Fitting a helical minibinder to a Pseudomonas putative quinol monooxygenase

The chemical problem at this site was a mixed surface. The target, a putative quinol monooxygenase from Pseudomonas, presented a largely helical face where phenylalanine, leucine and proline lay among threonines and glutamates. A binder had to cover the greasy parts without leaving nearby polar groups deprived of water or a partner. The structures here were all computed, and every change in binding was a prediction, not a measurement.

Target sequence: MSKHVIFTLSLKVSPSNLAALLKVVQQLVADTEKEEGSLTYEYFVSDDESTIAIHERYVDSAAADLHLTHTFPPYSESFAKFTETESFFIHGDVSTELKATLKEAKVIYLKPFAGFDRY

Starting binder, 65 residues: SMTYKEKYEMFMRKAKEHEEIIKELKRQGKGENIMNMVRFLTSIKKRALEYAEEAREKAERGENQ

Predicted structure:
């Protein structure tokens, strides 16, 4: 059974802020790439430049938790300034510790239902 | 690899950094988006302090990692 935890987020952004956000995100991506347990960390933008989608994959709940507690916080001011979270889904068998870290976030937790993953 | 004392110091430094970010966000205002981030970071800071306390306890027991 995979211990992988997957985040999918949708954020609203103003197109006028997109260039500034990209500079912040490039640094955050570089920091996240250093994390041994972070397997996927990708940002996508809609054609009208008003929506950002984020896809993240972690080897387990502990890896995701350390990303949130160690790597992300220095970027939080910029994210609060430039973005507004529309949805936050977490897929997998999530630990009680990770749920505690995300207690104040509006997360929809999804368990495996059907399909396959070649990870 | 870091010793437990070094982990304690690192997590305490992270918690301090998170506190400063929280203060700056509160200074900017009380809009819903700002306050959502403040609440989120407050939870993050608490988790960093919990990691620090775990490391401190292990260092006091003479564990060396």
């Amino acid at each position: 059974m995979s211990k992988h935890v997957i985040f999918t987020l949708s954020l609203k952004v103003s197109p006028s802020n997109l260039a500034a956000l990209l500079k912040v995100v490039q640094q955050l991506v570089a920091d996240t790439e250093k994390e041994e347990g972070s397997l996927t960390y990708e940002y996508f933008v809609s054609d009208d430049e008003s929506t950002i989608a984020i896809h993240e994959r972690y080897v387990d709940s502990a890896a995701a938790d350390l990303h949130l507690t160690h790597t992300f916080p220095p970027y939080s001011e910029s994210f609060a300034k430039f973005t507004e979270t529309e949805s936050f889904f977490i897929h997998g068998d999530v630990s009680t510790e990770l749920k505690a870290t995300l207690k104040e976030a509006k997360v929809i937790y999804l368990k495996p239902f059907a399909g396959f993953d070649r990870y | 690899s870091m010793t437990y004392k070094e982990k304690y110091e690192m997590f305490m430094r992270k918690a301090k950094e998170h506190e400063e970010i929280i203060k700056e966000l509160k200074r900017q205002g009380k809009g819903e988006n700002i306050m959502n981030m403040v609440r989120f970071l407050t939870s993050i800071k608490k988790r960093a302090l919990e990691y620090a306390e775990e490391a401190r306890e292990k260092a006091e027991r003479g564990e060396n990692q």

The binder began with helix 1 lying along target H70, P73 and E77. Helix 2 set M37, F40, L41 and I44 against the patch around target L68, F72 and L102, with N33 and R47 making polar contacts on either side. All substitutions were in the binder, and the parent means the best design at that point.

In the E24->R, F40->R, Y51->T mutant, predicted recognition of the target was about equal to the parent's. On helix 1, R24 replaced a like-charge pairing with a salt bridge to target E77. On helix 2, R40 still lay against target F72 and L102, while T51 gave up the tyrosine's hydrogen bond to target D65. Gains and losses may have cancelled, and the parent was kept.

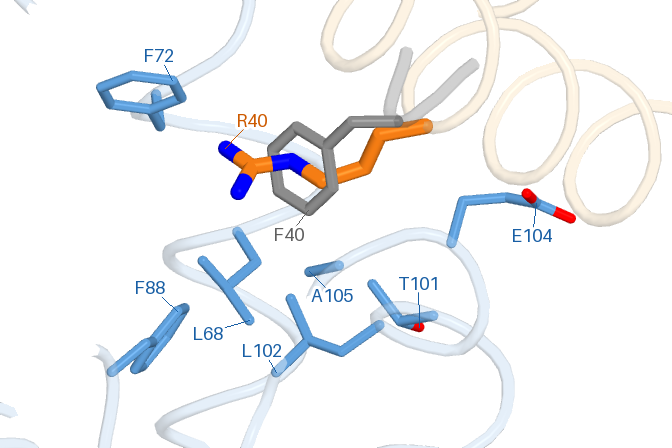
F40->R beside target F72 and L102, with the old side chain gray, the new one orange and target residues blue. Dashes in these pictures mark polar contacts in a single prediction; the text follows the consensus of the predictions, so the two can differ.

With M37->K and S43->T on helix 2, computed affinity declined sharply. M37 had rested on target F72, S76 and A80, whereas S43 only grazed the target. The mutant could not be placed reliably. Pushing a charge into methionine's largely nonpolar site was a plausible cause, though it was not tested alone.

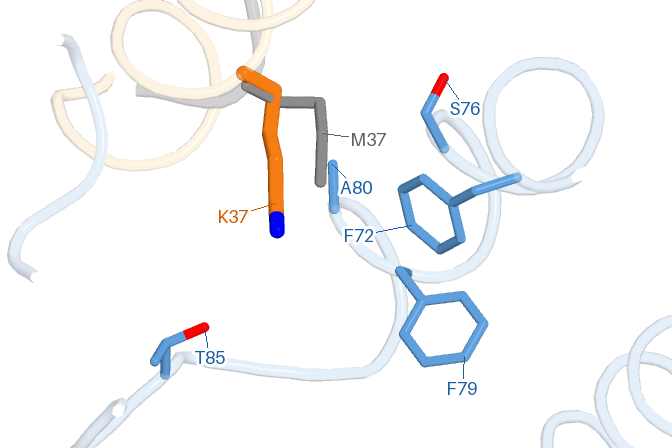
M37->K with target F72, S76 and A80.

Together, K7->E, K14->H and R39->S were predicted to disfavor binding strongly. On helix 1, K7 had no lasting contact and K14 leaned on target H70, while R39 on helix 2 lay against target E104. No dependable complex emerged, but removing positive charge opposite a glutamate-rich surface may have hurt.

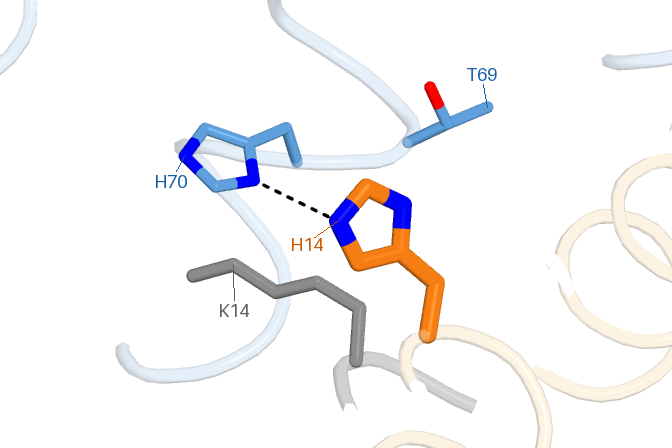
K14->H near target T69 and H70.

Modelled recognition was far poorer with N33->F, I44->W and R47->N, all on helix 2. N33 had hydrogen-bonded to the backbone of target A80 and T83, I44 had touched target L68 and T69, and R47 had formed a salt bridge with target D65. Lost polar bonds or added bulk could each have been responsible.

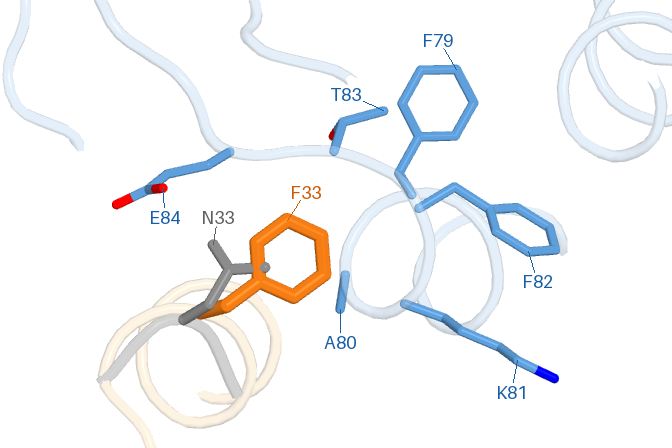
N33->F overlaid on the parent's pose, near target A80, T83 and E84.

In silico, the K14->L, N33->S mutant's affinity improved, and it became the parent. L14 kept the contact with target H70 without carrying a charge. The smaller S33 preserved the backbone hydrogen bonds to target A80 and T83 and also settled against A80. Elsewhere, binder R47 gained a salt bridge to target E97, while H18 lost its hydrogen bond to target T69. Neither substitution could be credited separately.

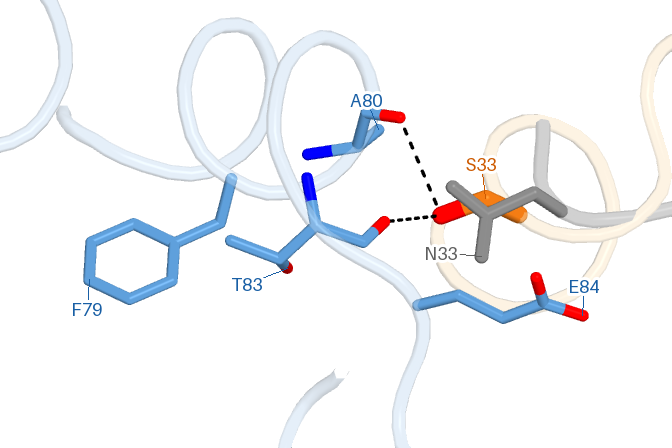
N33->S beside target A80 and T83.

Combining L14->K, G31->A and R39->G strongly disfavored predicted binding. The lysine facing target H70 had been tolerated in the starting design, so that reversion seemed an incomplete explanation. Glycine at 39 removed the side chain that met target E104 and may have weakened helix 2, while alanine at 31 may have strained the loop, where G31 had no steady target contact.

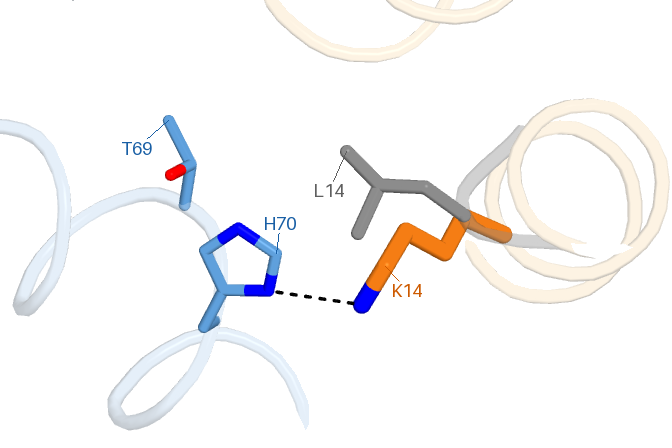
L14->K near target T69 and H70.

With F40->R alone, predicted recognition was far poorer than in the parent. The ring had sat on target L68 and F72, a nonpolar spot where a charge would be expected to cost something. Yet the same substitution had been tolerated alongside E24->R and Y51->T in the starting design. Its effect apparently depended on the rest of the binder, perhaps on compensation by the R24 salt bridge.

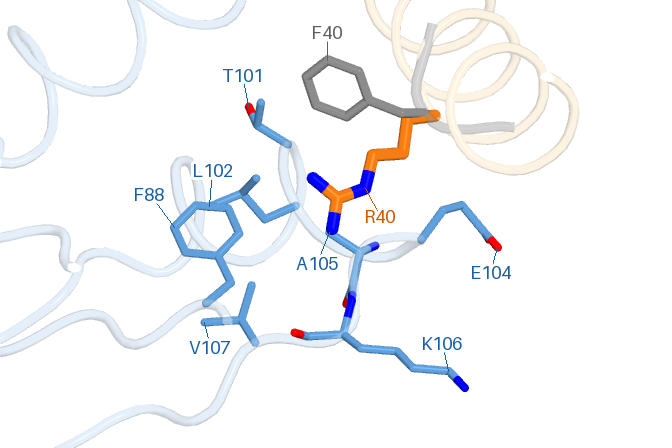
F40->R overlaid on the parent's pose, near target F88, L102 and E104.

Computed affinity fell steeply for L25->F, M37->A and R39->K. L25 on helix 1 had touched target E77, M37 had covered target F72 and S76, and R39 had met target E104. Alanine probably left methionine's space unfilled, although the bulkier F25 or shorter K39 could have contributed.

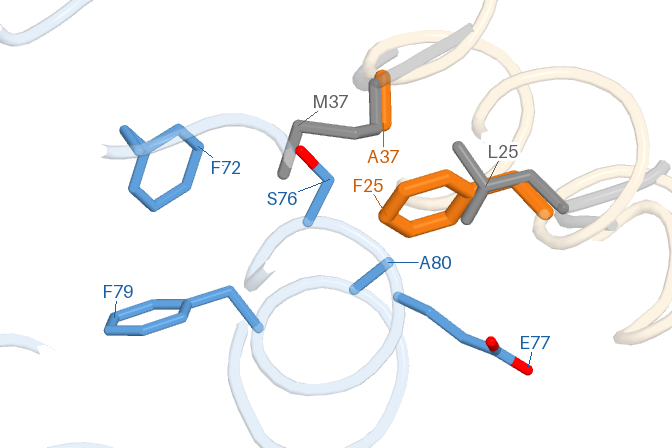
M37->A and L25->F overlaid on the parent's pose, with target F72, S76 and E77.

The substitutions I21->L, M37->I and R47->M weighed heavily against binding in the prediction. The first two kept nonpolar side chains facing target P73 and F72, respectively, but changed their shapes. The third removed the group that formed a salt bridge with target E97 and a hydrogen bond with T101. Shape and charge effects could not be separated.

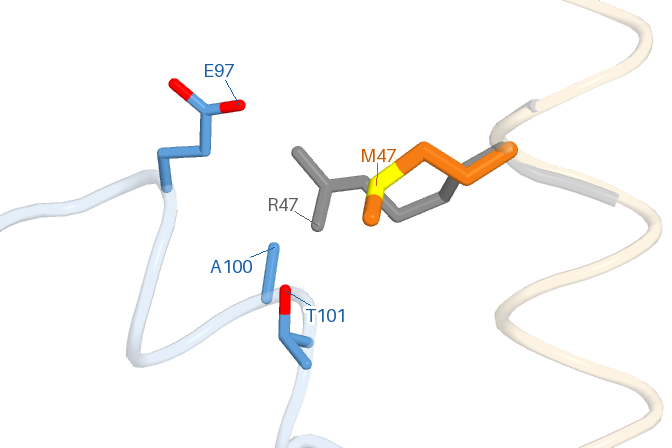
R47->M overlaid on the parent's pose, near target E97, A100 and T101.

In the single mutant R47->V, modelled recognition was much poorer. Valine could reproduce neither arginine's reach nor its polar bonds to target E97 and T101, and its branched side chain is less suited to a helix. No trustworthy pose was obtained, but this loss could be traced to position 47 itself.

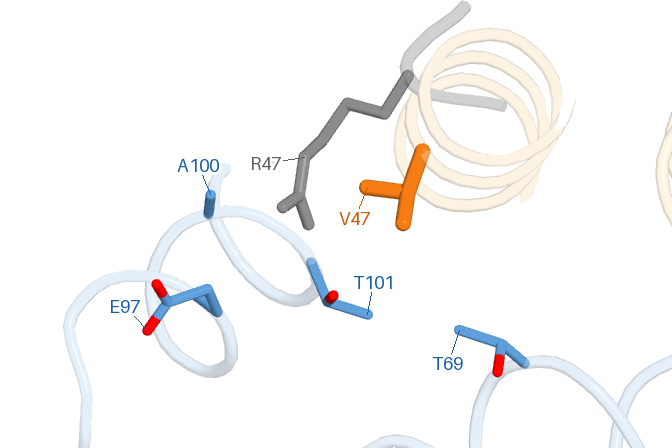
R47->V with target E97, A100 and T101.

For F40->W, affinity in silico dropped far below the parent's. Tryptophan kept an aromatic ring at the position facing target L68 and F72, so aromatic character was evidently not enough. The larger, rigid indole may not have fitted where phenylalanine did, or where flexible arginine once had.

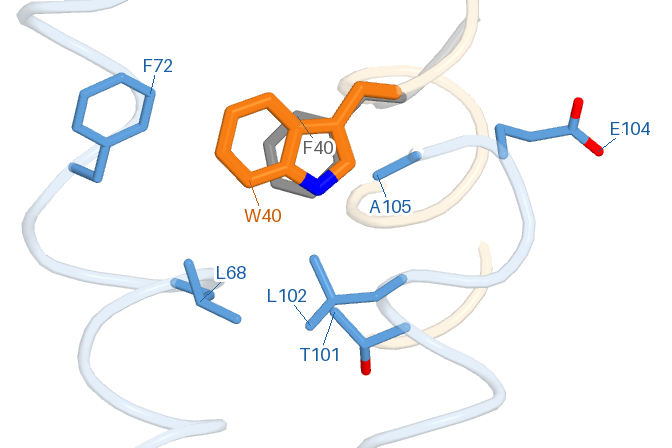
F40->W among target L68, F72 and L102.

On helix 2, E32->Y, R39->A and I44->R were computed to disfavor binding severely. Replacing E32 removed a like charge near target E84, which might have helped. However, A39 lacked the reach toward target E104, and R44 put a long, charged side chain where isoleucine had nestled against target T69 and T101. Either could have outweighed any relief.

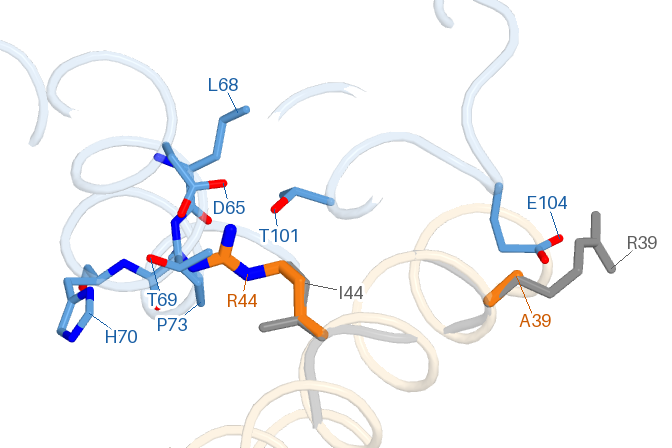
I44->R and R39->A overlaid on the parent's pose, with target T69, T101 and E104.

In the S43->N mutant, predicted recognition was greatly improved, and the substitution was carried forward. Serine at this helix 2 position had only brushed target A100, K103 and E104. Asparagine hydrogen-bonded to the backbone of target A100 and T101 and rested against E104. The longer amide probably spanned a gap that the hydroxyl could not, turning a marginal position into an anchor.

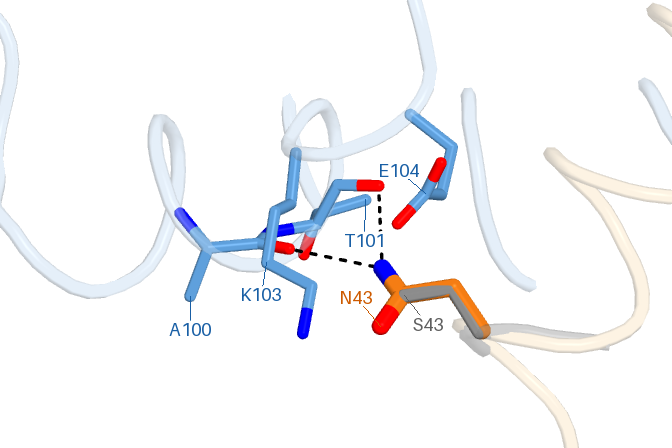
S43->N beside target A100, T101 and E104.

Modelled affinity declined drastically with S33->M and R47->M. Methionine could not replace serine's hydrogen bonds to the backbone of target A80 and T83. In this parent R47 merely lay against target A100, so its share of the loss was harder to read, particularly without a reliable pose.

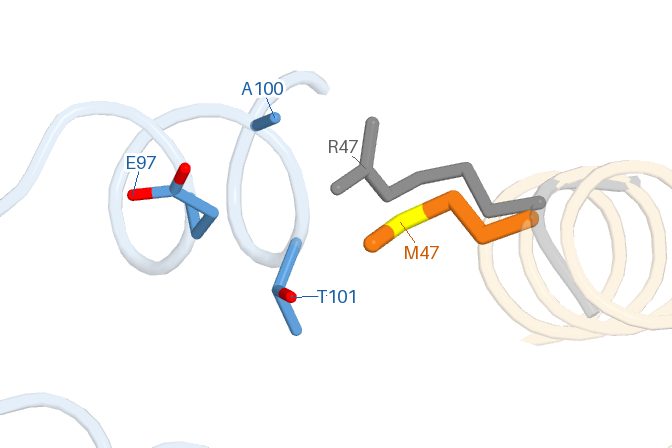
R47->M overlaid on the parent's pose, beside target E97, A100 and T101.

The helix 2 pair N36->E and I44->L had a roughly neutral influence on predicted binding and was not kept. Position 36 made no steady contact before or after. Leucine held on to target T69 but not T101, suggesting that a nonpolar residue of the same size was adequate.

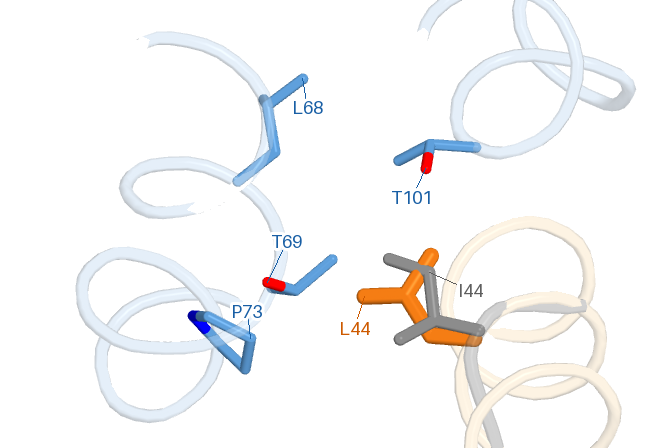
I44->L near target L68, T69 and T101.

With E20->A, computed recognition about matched the parent's, so the parent stayed. Neither glutamate nor alanine at this helix 1 position engaged the target, which was consistent with the lack of effect.

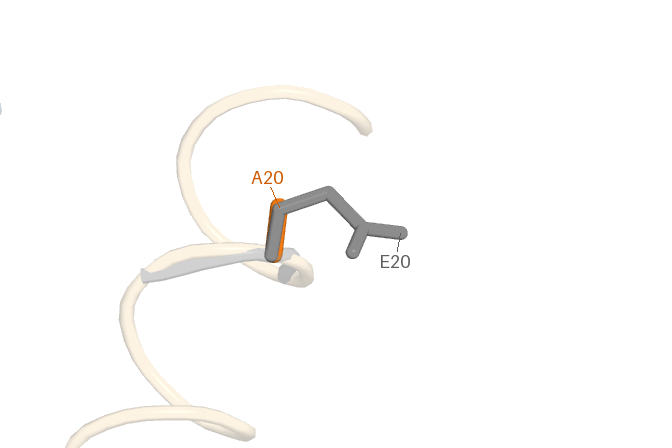
E20->A, with no target residue near enough to draw.

In silico, I44->L by itself gave affinity on par with the parent's and was also set aside. Leucine again touched target T69 without T101, and binder F40 lost contact with target L102. The interface apparently tolerated this modest repacking.

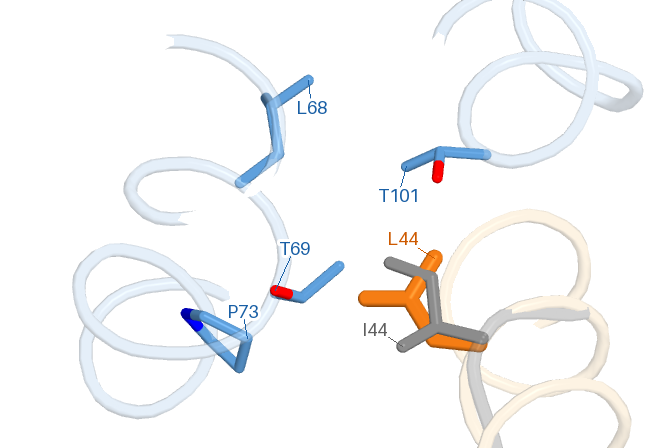
I44->L with target T69, P73 and T101.

Taken together, H18->Y, N36->E and E54->I favored predicted binding, and all three passed into the new parent. On helix 1, Y18 stayed against target P73 and added a hydrogen bond to the backbone of T69. On helix 2, E36 only skimmed target K106, and I54 made no lasting contact. Tyrosine, with a ring for the proline and a far-reaching hydroxyl, offered a plausible explanation, but no mutant isolated it.

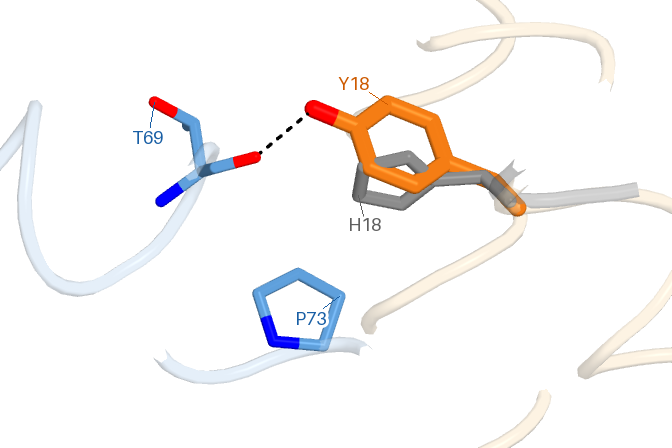
H18->Y beside target T69 and P73.

In the S33->K mutant, predicted recognition was poorer than in the parent. Lysine hydrogen-bonded to the backbone of target A80 and T83 and lay against E84. Elsewhere, though, binder I21 came away from target P73, and F40 from target L68 and L102. Accommodating the long side chain may have shifted the binder, trading central nonpolar packing for contacts at the edge.

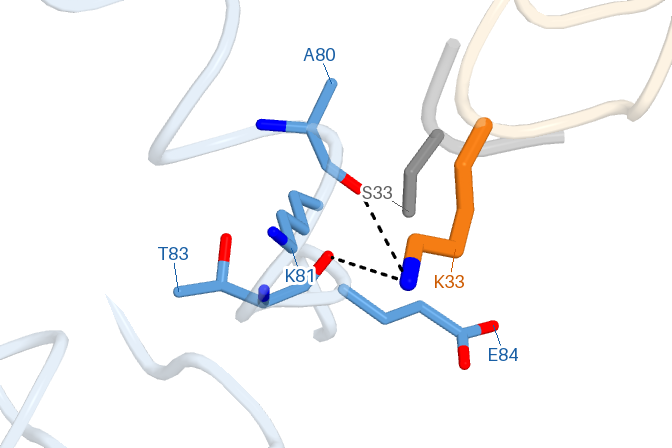
S33->K near target A80, T83 and E84.

The best design overall therefore carried K14->L, H18->Y, N33->S, N36->E, S43->N and E54->I. It was predicted to bind far better than the starting design, with a confidently modelled interface.

Final sequence: SMTYKEKYEMFMRLAKEYEEIIKELKRQGKGESIMEMVRFLTNIKKRALEYAEIAREKAERGENQ

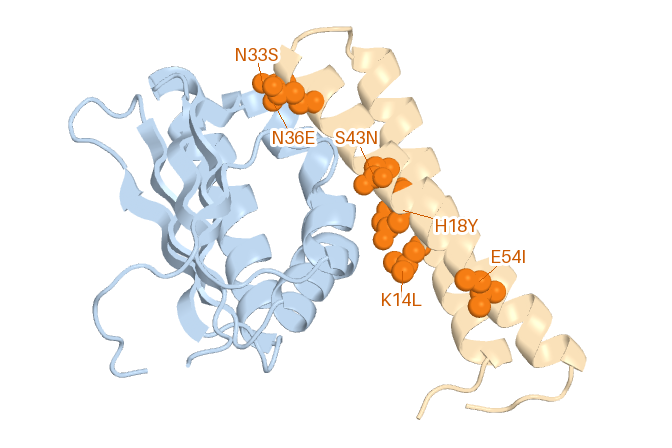
The final complex, with the target pale blue, the binder pale orange and side chains that differ from the start as orange spheres.

For this target, the predictions favored a closely fitted nonpolar center: binder M37 on target F72 and S76, F40 on target L68, F72 and L102, I21 and L41 on target P73, and isoleucine or leucine at 44 against target T69. Around it they favored neutral side chains able to hydrogen-bond to the target's backbone. The clearest case was asparagine at binder position 43, reaching target A100 and T101. Serine at 33 and tyrosine at 18 fitted the same pattern, although they, like leucine at 14, were supported only in combination.

The predictions also favored keeping the binder's arginines at 47 and 39, since every mutant replacing either fared far worse, though 39 was never changed alone. They argued against valine at 47, long or bulky residues at 33 and tryptophan at 40, with arginine at 40 tolerated in only one setting. Replacing M37, or putting tryptophan or arginine at 44, also looked risky, on the weaker evidence of combined substitutions.